The starting design is a 119-residue nanobody directed at a farnesol dehydrogenase-like protein from Endopterygota. All structures and binding effects described here are computed, and none has been measured.

Target sequence: MVLSMSRFAGKVAVVTGASSGIGAAIVEKLVENGLIVAGVARRSEIIEECAKKYAGKKGKLHAVKADMSKEEDVIRAFKWIESNLGPIHVLVNNAGYATMGGLTDGKTEEWRKTLDLNIISLCVATREAVRLMRANKVNGHIIHINSIFGHQVTTHTWNIYPASKYAVTALTETLRQELNALGCKIKITSVSPGLVATEMTTKNKNAPPDTKAFLAKLPILQPEDIADGICYALSTPEHVQVHELTIQPL

Starting nanobody: EVQLVESGGGLVQPGGSLRLSCAASGFTTDATLESWVRQAPGKGLEWVSYIWLINGNINYADSVKGRFTISRDNSKNTLYLQMNSLRAEDTASYYCARIIFGMSTTVVWGQGTLVTVSS

Backbone model:
């Protein structure tokens, strides 16, 4: 019935992988809804520039430099955010990594990087957020940016990536059950996008002159479509928990 | 990497038919939207049809529904557009385009092929 962001207005949200694509769109929507957003990325310069465009808006954006694959960086970032911005109410685990290739000839280092970022870093950030939320008695909300590849494997060309996203699916439910057992009212939602048009580039010289304007009109998923889904999940009444939100193009 | 070559355009009378082909070379992934896009003289780009490789879902612009059919030959990595009951307003340069999704998004265009429908 009544969807409202009012319980999070003025509250702190952490968004990982915030410098581009889906992460940047999420930041924008949260700032528009009055949240104080900590945008976490390895290269904080892009986020610092974005923060300037939100001057005078309901919410705010703060750039936080961290390598999400390094546990010490994540711990330091969360401590800084709480100390300087306030109690964390929302965590959006959006940082992720993928490469194309095969499982029969892949490089172990790339596999480790994928699993470290998509699984381990997500777990570390979630642990720190839950610890802080509980210490501050915050009935918060954790969002995992998953993928349709966390629910199905349709091609072999993404090697270990679907495995990492299946793990996110499992981690979402595992955390939900643990939070229930602890008596916590912290919500956990998995958001699983299909194919999203992020950071578009044109690879050849054949492009027609008005390509950029036309591509903006494509009937395909845009980062903003995912950000709207996040806002829907966050805006539900406190007794309502969206478990999974799969968003695909028509 | 990926290169697209259209063929099959030409001059045709109203009510006639043409089949456009778009042969692709290079890397292929199911995380791709394959499409036909047209530009009439002096006009902007207009979607004609697209197919999602991941699930086979197809869409058509209202102006071509029932007259045009998009299809794909996976073994030849070739996209087709069967155009029937052609009208003067179908006159345009027709492009195939691939939108390849990943951590970032890549758009690849063909050179285009001209279709002229005139009596």
């Amino acid at each position: 019935m009544v969807l409202s962001m009012s319980r999070f207005a003025g509250k702190v949200a952490v968004v990982t992988g915030a410098s581009s694509g889906i992460g940047a769109a999420i930041v924008e929507k949260l700032v528009e809804n009055g949240l104080i957003v900590a945008g976490v990325a390895r290269r904080s310069e892009i986020i610092e520039e974005c923060a300037k465009k939100y001057a005078g808006k309901k919410g705010k954006l703060h750039a936080v430099k961290a390598d999400m694959s390094k546990e010490e960086d994540v711990i330091r970032a969360f401590k800084w955010i709480e100390s300087n911005l306030g109690p964390i109410h929302v965590l959006v685990n959006n940082a992720g990594y993928a490469t194309m290739g095969g499982l029969t000839d892949g490089k172990t280092e790339e596999w480790r990087k994928t699993l470290d970022l998509n699984i381990i870093s997500l777990c570390v950030a979630t642990r720190e957020a839950v610890r802080l939320m509980r210490a501050n008695k915050v009935n918060g909300h954790i969002i995992h940016i998953n993928s349709i590849f966390g629910h199905q494997v349709t091609t072999h060309t993404w090697n270990i990536y679907p495995a990492s996203k299946y793990a996110v699916t499992a981690l979402t439910e595992t955390l939900r059950q643990e939070l229930n057992a602890l008596g916590c009212k912290i919500k956990i939602t998995s958001v699983s996008p299909g194919l999203v048009a992020t950071e578009m580039t044109t690879k050849n010289k054949n492009a027609p002159p008005d390509t950029k304007a036309f591509l903006a009109k494509l009937p395909i998923l845009q980062p903003e479509d995912i950000a709207d889904g996040i806002c829907y999940a966050l805006s539900t009444p406190e007794h309502v928990q969206v478990h999974e939100l799969t968003i695909q193009p028509l | 990497e990926v290169q697209l070559v259209e063929s099959g355009g030409g001059l045709v009378q109203p009510g006639g038919s043409l089949r456009l082909s778009c042969a692709a070379s290079g890397f292929t992934t199911d995380a791709t939207l394959e499409s036909w896009v047209r530009q009439a003289p002096g006009k902007g780009l207009e979607w004609v049809s697209y197919i999602w490789l991941i699930n086979g879902n197809i869409n058509y612009a209202d102006s071509v529904k029932g007259r045009f059919t998009i299809s794909r030959d996976n073994s030849k990595n070739t996209l087709y557009l069967q155009m029937n009951s052609l009208r003067a307003e179908d006159t345009a340069s027709y492009y195939c385009a691939r939108i390849i999704f990943g951590m970032s998004t890549t758009v690849v265009w063909g050179q285009g092929t001209l279709v002229t429908v005139s009596s």

Numbering runs sequentially along each chain rather than following an antibody scheme. Residues belong to the binder unless marked as the target's.

CDR3 lies along target loop 195–204, with T105 and V107 pairing with its backbone. Framework residues V37, L45, W47 and W109 gather around target F214. CDR1 reaches target M100 and loop 155–158, while CDR2 meets target F149, P219 and P249. Each variant is compared with the parent sequence, the best design up to that point.

Problem: Would ordering F101M give me a better binder than I have now?

Solution: No, the prediction is a worse binder. In CDR3, methionine reaches the same target residues as phenylalanine: L195, V196, A197 and I220. However, A31 and W52 lose target L195, and I54 loses target F149. A rigid ring may organize this hydrophobic patch better than a flexible chain.

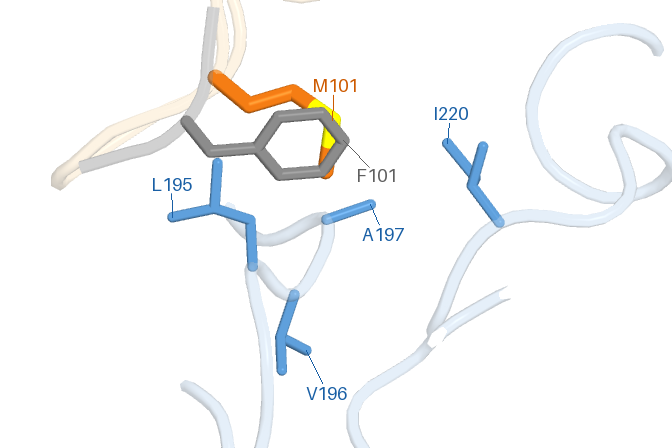
F101M is shown with the old side chain in gray, the new one in orange, and target L195, V196, A197 and I220 in blue. The close-ups each come from a single predicted structure, whose polar contacts are dashed; the text follows the consensus of the predictions, so the two can differ.

Problem: Is Y50F/T105K a stronger binder than the parent sequence?

Solution: No, it is predicted to be far weaker. In the parent, Y50 in CDR2 rests against target P219, and T105 hydrogen-bonds to the backbone of target T198. Both mutations remove a hydroxyl, and lysine adds length and charge. The variant cannot be placed reliably, so the cause is unresolved.

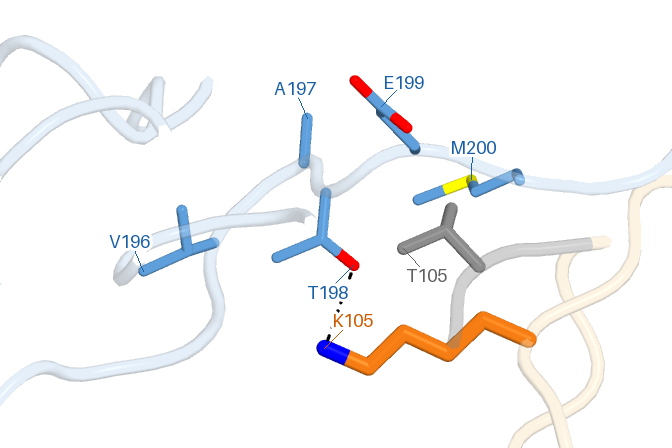
T105K is shown beside target residues V196 through M200.

Problem: Is T105Y/V107N an upgrade?

Solution: No, it is a predicted downgrade. Y105 retains backbone pairing but loses threonine's side-chain bond to target T198. N107 keeps valine's contact with target L215 and adds hydrogen bonds to target T201 and T202. Elsewhere, D30, A31 and F101 lose contacts. Extra hydrogen bonds do not guarantee a gain, though neither mutation can be blamed individually.

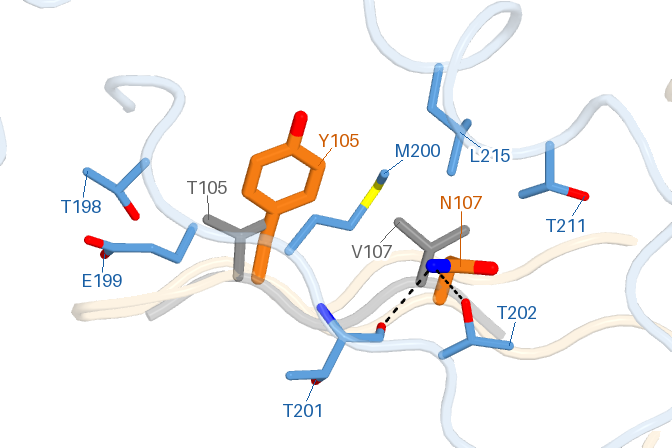
T105Y/V107N is shown with target T198 through T202, T211 and L215.

Problem: Is D30E/I99G predicted to strengthen or weaken binding?

Solution: It is predicted to weaken binding greatly. In the parent, D30 in CDR1 touches target T155, and I99 in CDR3 touches target L218. Glycine removes a hydrophobic side chain and could loosen CDR3, but no dependable pose emerges to support that explanation.

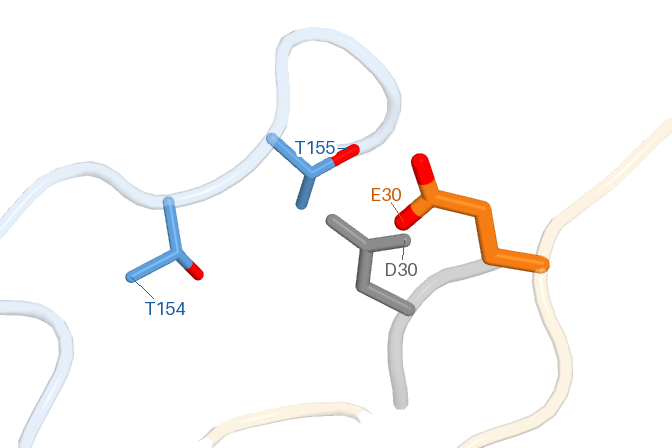
D30E is overlaid on the parent's pose, near target T154 and T155.

Problem: Explain whether Y50Q gains or loses affinity compared with the parent sequence.

Solution: It gains predicted affinity. Where tyrosine simply leans against target P219, glutamine hydrogen-bonds to that residue's backbone. N59 also gains a bond to the backbone of target L250. A slimmer hydrogen-bond donor appears to suit this edge of the site. Y50Q joins the parent sequence.

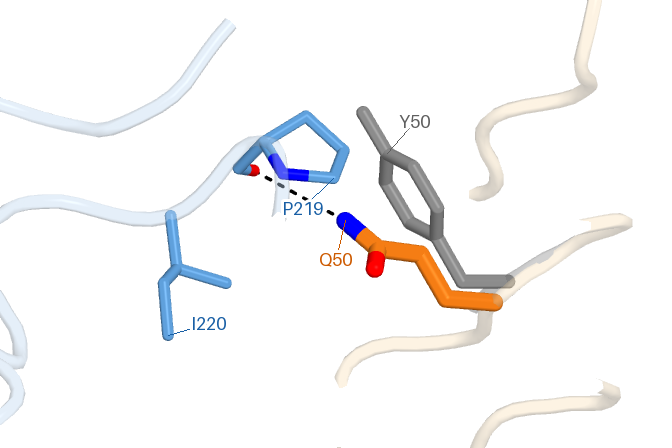
Y50Q is shown beside target P219 and I220.

Problem: Evaluate how T105S/V107K affects this binder.

Solution: It is predicted to underperform the parent by a wide margin. S105 loses threonine's bonds to target T198 and pairs with target E199 instead. K107 keeps valine's backbone bonds and adds a bond to target T202, while W109 loses target N206. Placing a charge against hydrophobic target L215 may be costly, although the mutations are not separated here.

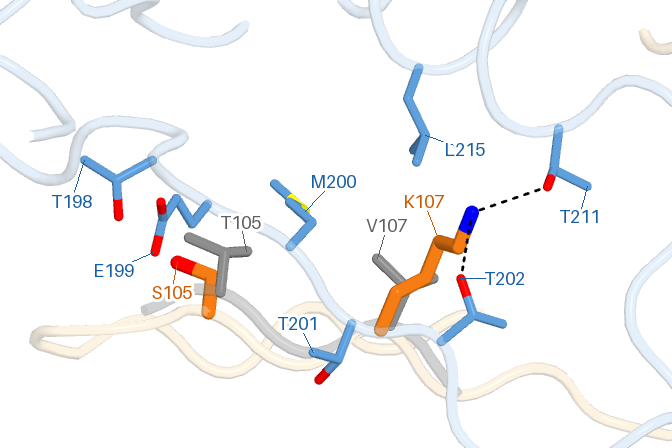
T105S/V107K is shown with target T198 through T202, T211 and L215.

Problem: Would ordering A31V/W52Y give me a better binder?

Solution: Yes, a better binder is predicted. In CDR1, V31 keeps alanine's contacts with target W158 and L195 and also reaches target T155. In CDR2, Y52 retains target P249 but gives up tryptophan's contacts with target L195 and I220. Enlarging one side chain while shrinking the other may improve the fit around target L195. Both mutations carry forward.

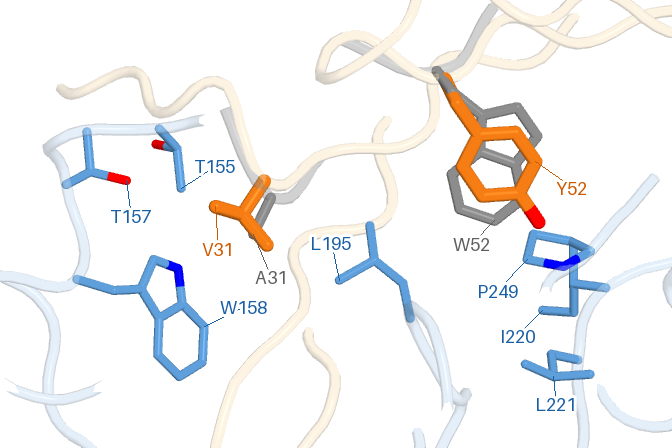
A31V/W52Y is shown with target residues including T155, W158, L195, I220 and P249.

Problem: Is N59R a stronger binder than the parent sequence?

Solution: No, predicted binding is about equivalent. This CDR2 position trades a hydrogen bond to the backbone of target L250 for side-chain packing against that residue, which suggests the bond is dispensable. The parent keeps N59.

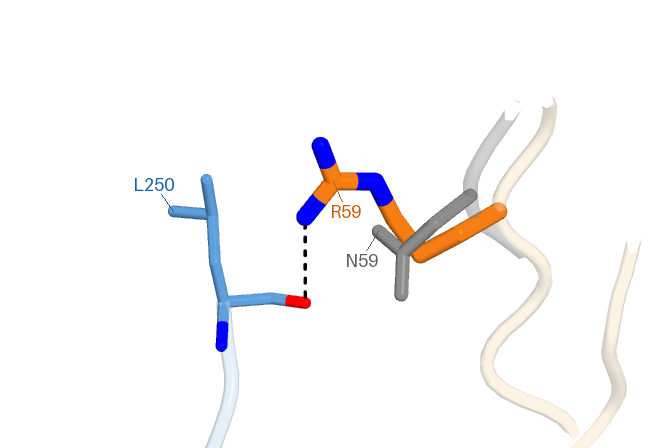
N59R is shown beside target L250.

Problem: Is T29V an upgrade?

Solution: No, it is a large predicted downgrade. Valine resembles threonine in shape and still touches target M100, but it cannot make the side-chain hydrogen bond to target T157. L45 also loses target T211. This part of CDR1 probably prefers a polar group, whether or not that particular bond is essential.

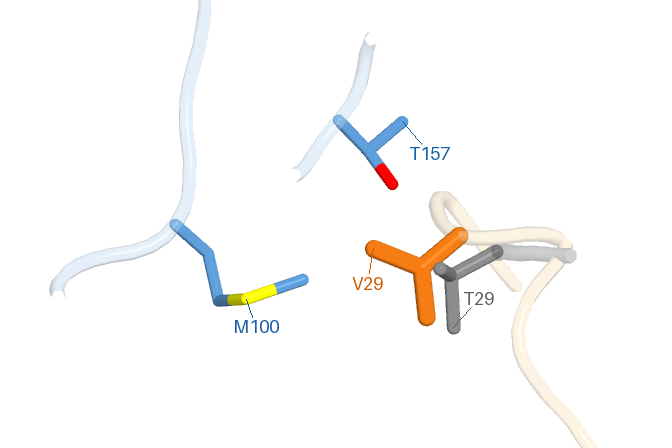
T29V is shown with target M100 and T157.

Problem: Is N57K/T105S predicted to strengthen or weaken binding?

Solution: Neither; predicted binding stays about the same. In CDR2, N57 only grazes the target, whereas K57 lies against target L250. S105 reproduces threonine's bonds to target T198 and T201. Serine therefore seems tolerable, which casts suspicion on V107K in the earlier T105S/V107K variant. Neither mutation is kept.

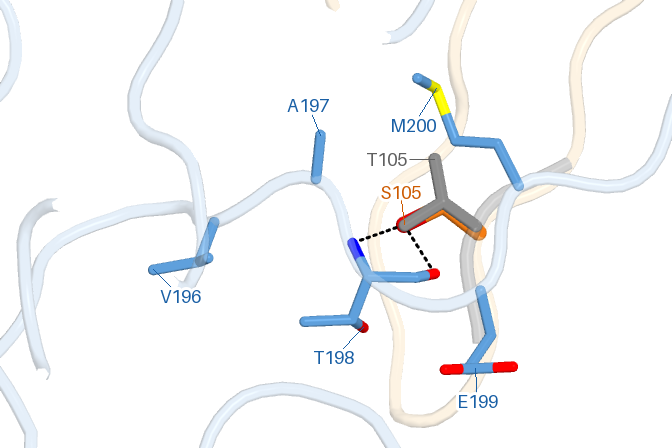
T105S is shown beside target V196 through M200.

Problem: Explain whether T105S/V107P gains or loses affinity.

Solution: It loses a great deal of predicted affinity. Proline has no backbone NH, and P107 loses valine's hydrogen bond to target T201. S105 abandons target T198 and T201 for the backbone of target V196, and V31 loses its contacts. Since serine is tolerated alongside N57K, proline is the likelier source of the disruption.

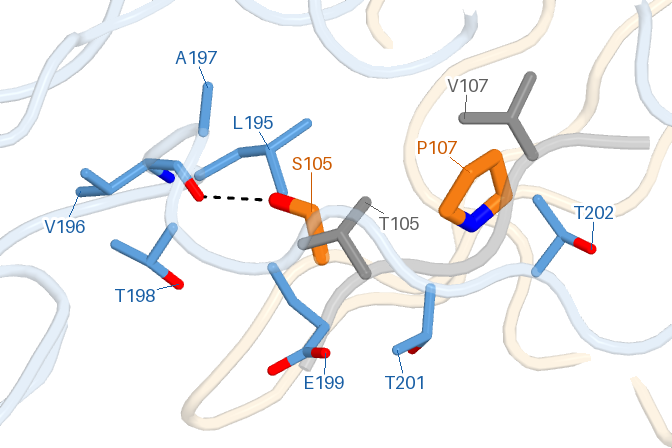
T105S/V107P is shown with target L195 through E199, T201 and T202.

Problem: Evaluate how T29D/S104K affects this binder.

Solution: It is predicted to outperform the parent. D29 keeps the contact with target M100 and loses the bond to target T157, while neighboring D30 gains hydrogen bonds to target H156. In CDR3, K104 only skims target T198 and E199, as serine does.

Threonine's bond is thus not essential, consistent with position 29 favoring polarity more generally. A better-seated CDR1 could explain the gain, as could long-range attraction between K104 and target E199. Both mutations carry forward.

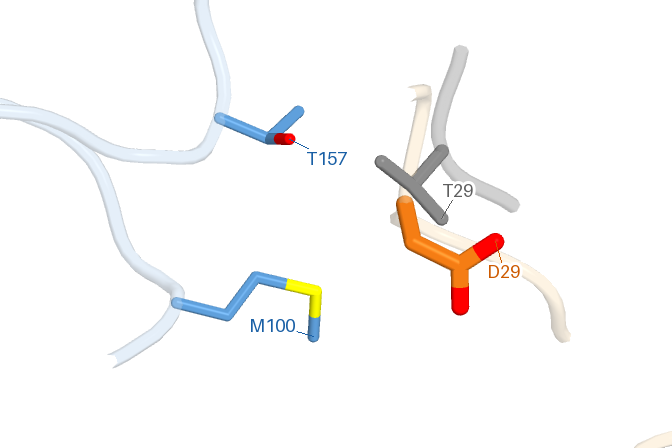
T29D is shown with target M100 and T157.

Problem: Would ordering D30E give me a better binder?

Solution: No, a worse binder is predicted. D30 now hydrogen-bonds to target T155, H156 and T157. Glutamate keeps bonds to both threonines and reaches target W158, but loses target H156. D29 and V31 also shed contacts. The charge is unchanged, so the extra methylene probably spoils the fit.

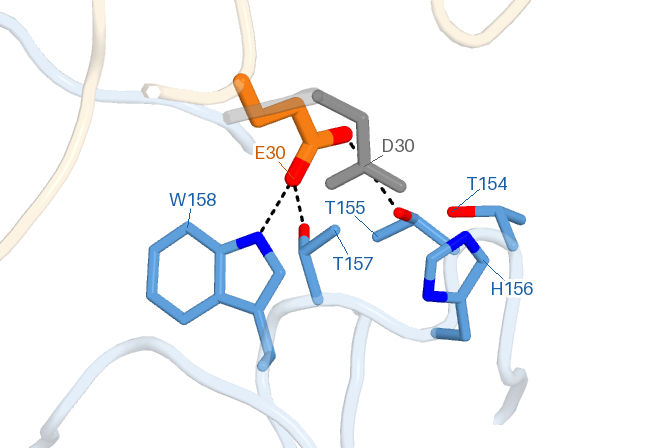
D30E is shown beside target T154 through W158.

Problem: Is V31I/F101Y a stronger binder than the parent sequence?

Solution: No, it is predicted to be weaker. I31 keeps valine's partners, and Y101 adds target A197 to phenylalanine's. Yet D29 loses target M100, and D30 loses its bond to the backbone of target H156. Added bulk around target L195 may nudge CDR1 aside, though either mutation could be responsible.

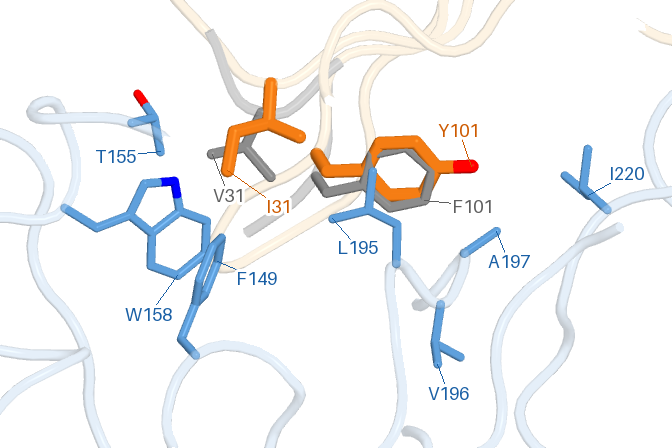
V31I/F101Y is shown with target residues including F149, W158, L195 and A197.

Problem: Is Q50Y/V108Q an upgrade?

Solution: No, it is a severe predicted downgrade. The variant replaces the glutamine that bonds to target P219 and the CDR3 valine that touches target K203, and it yields no trustworthy pose. Undoing Y50Q plausibly contributes, but the starting design docks with Y50, so V108Q or the intervening mutations may matter too.

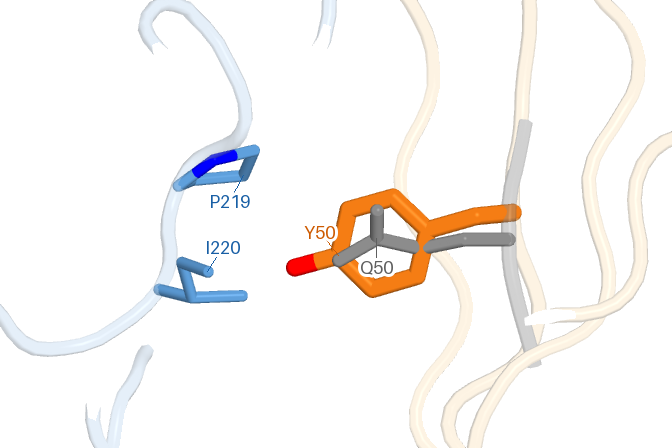
Q50Y is shown beside target P219 and I220.

Problem: Is T105H predicted to strengthen or weaken binding?

Solution: It is predicted to weaken binding sharply. Histidine makes hydrogen bonds of its own to target V196 and T198, but backbone pairing shifts from target T198 to E199. Across the interface, D30 loses target H156. The ring seems too large to preserve the arrangement that threonine supports.

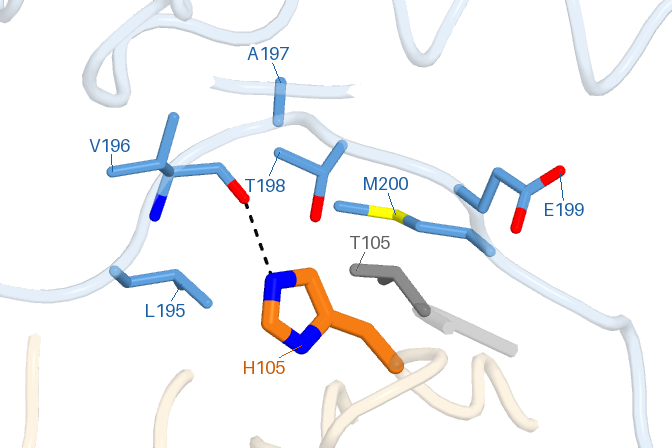
T105H is shown beside target L195 through M200.

The best design overall is T29D/A31V/Y50Q/W52Y/S104K. It is predicted to bind far better than the starting design, and its interface is modelled with confidence.

Final nanobody: EVQLVESGGGLVQPGGSLRLSCAASGFTDDVTLESWVRQAPGKGLEWVSQIYLINGNINYADSVKGRFTISRDNSKNTLYLQMNSLRAEDTASYYCARIIFGMKTTVVWGQGTLVTVSS

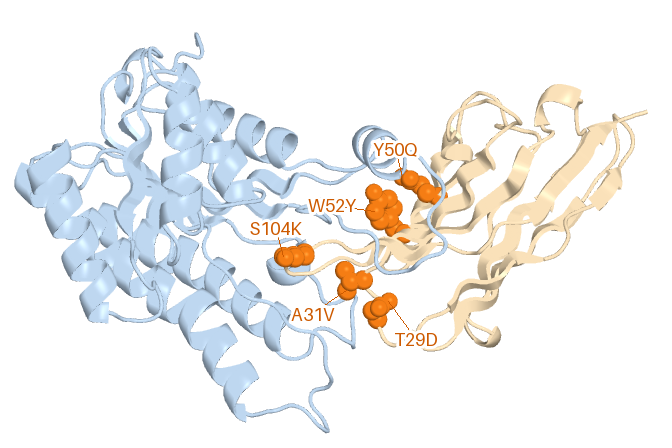
The final complex shows the target in pale blue, the binder in pale orange, and side chains that differ from the start as orange spheres.

The predictions favor a CDR3 that stays paired with the backbone of target T198, T201 and K203. That calls for a small hydroxyl-bearing residue at 105 and valine at 107, against target L215. Bulky residues at 105, and asparagine, lysine or proline at 107, appear only in variants that fare worse.

Around target L195, the predictions favor phenylalanine at 101 and the pairing of V31 with Y52, without further bulk. CDR1 does best with a polar residue at 29 and the short aspartate at 30, which engages target T155 through T157. Valine at 29 and glutamate at 30 are best avoided.

Glutamine at 50 suits the backbone of target P219, while positions 57 and 59 appear more forgiving. The hydrophobic framework contacts around target F214 persist in the final design, although no variant tests them directly. Overall, the predictions favor preserving the fit of both CDR1 and CDR3 over adding contacts at a single position.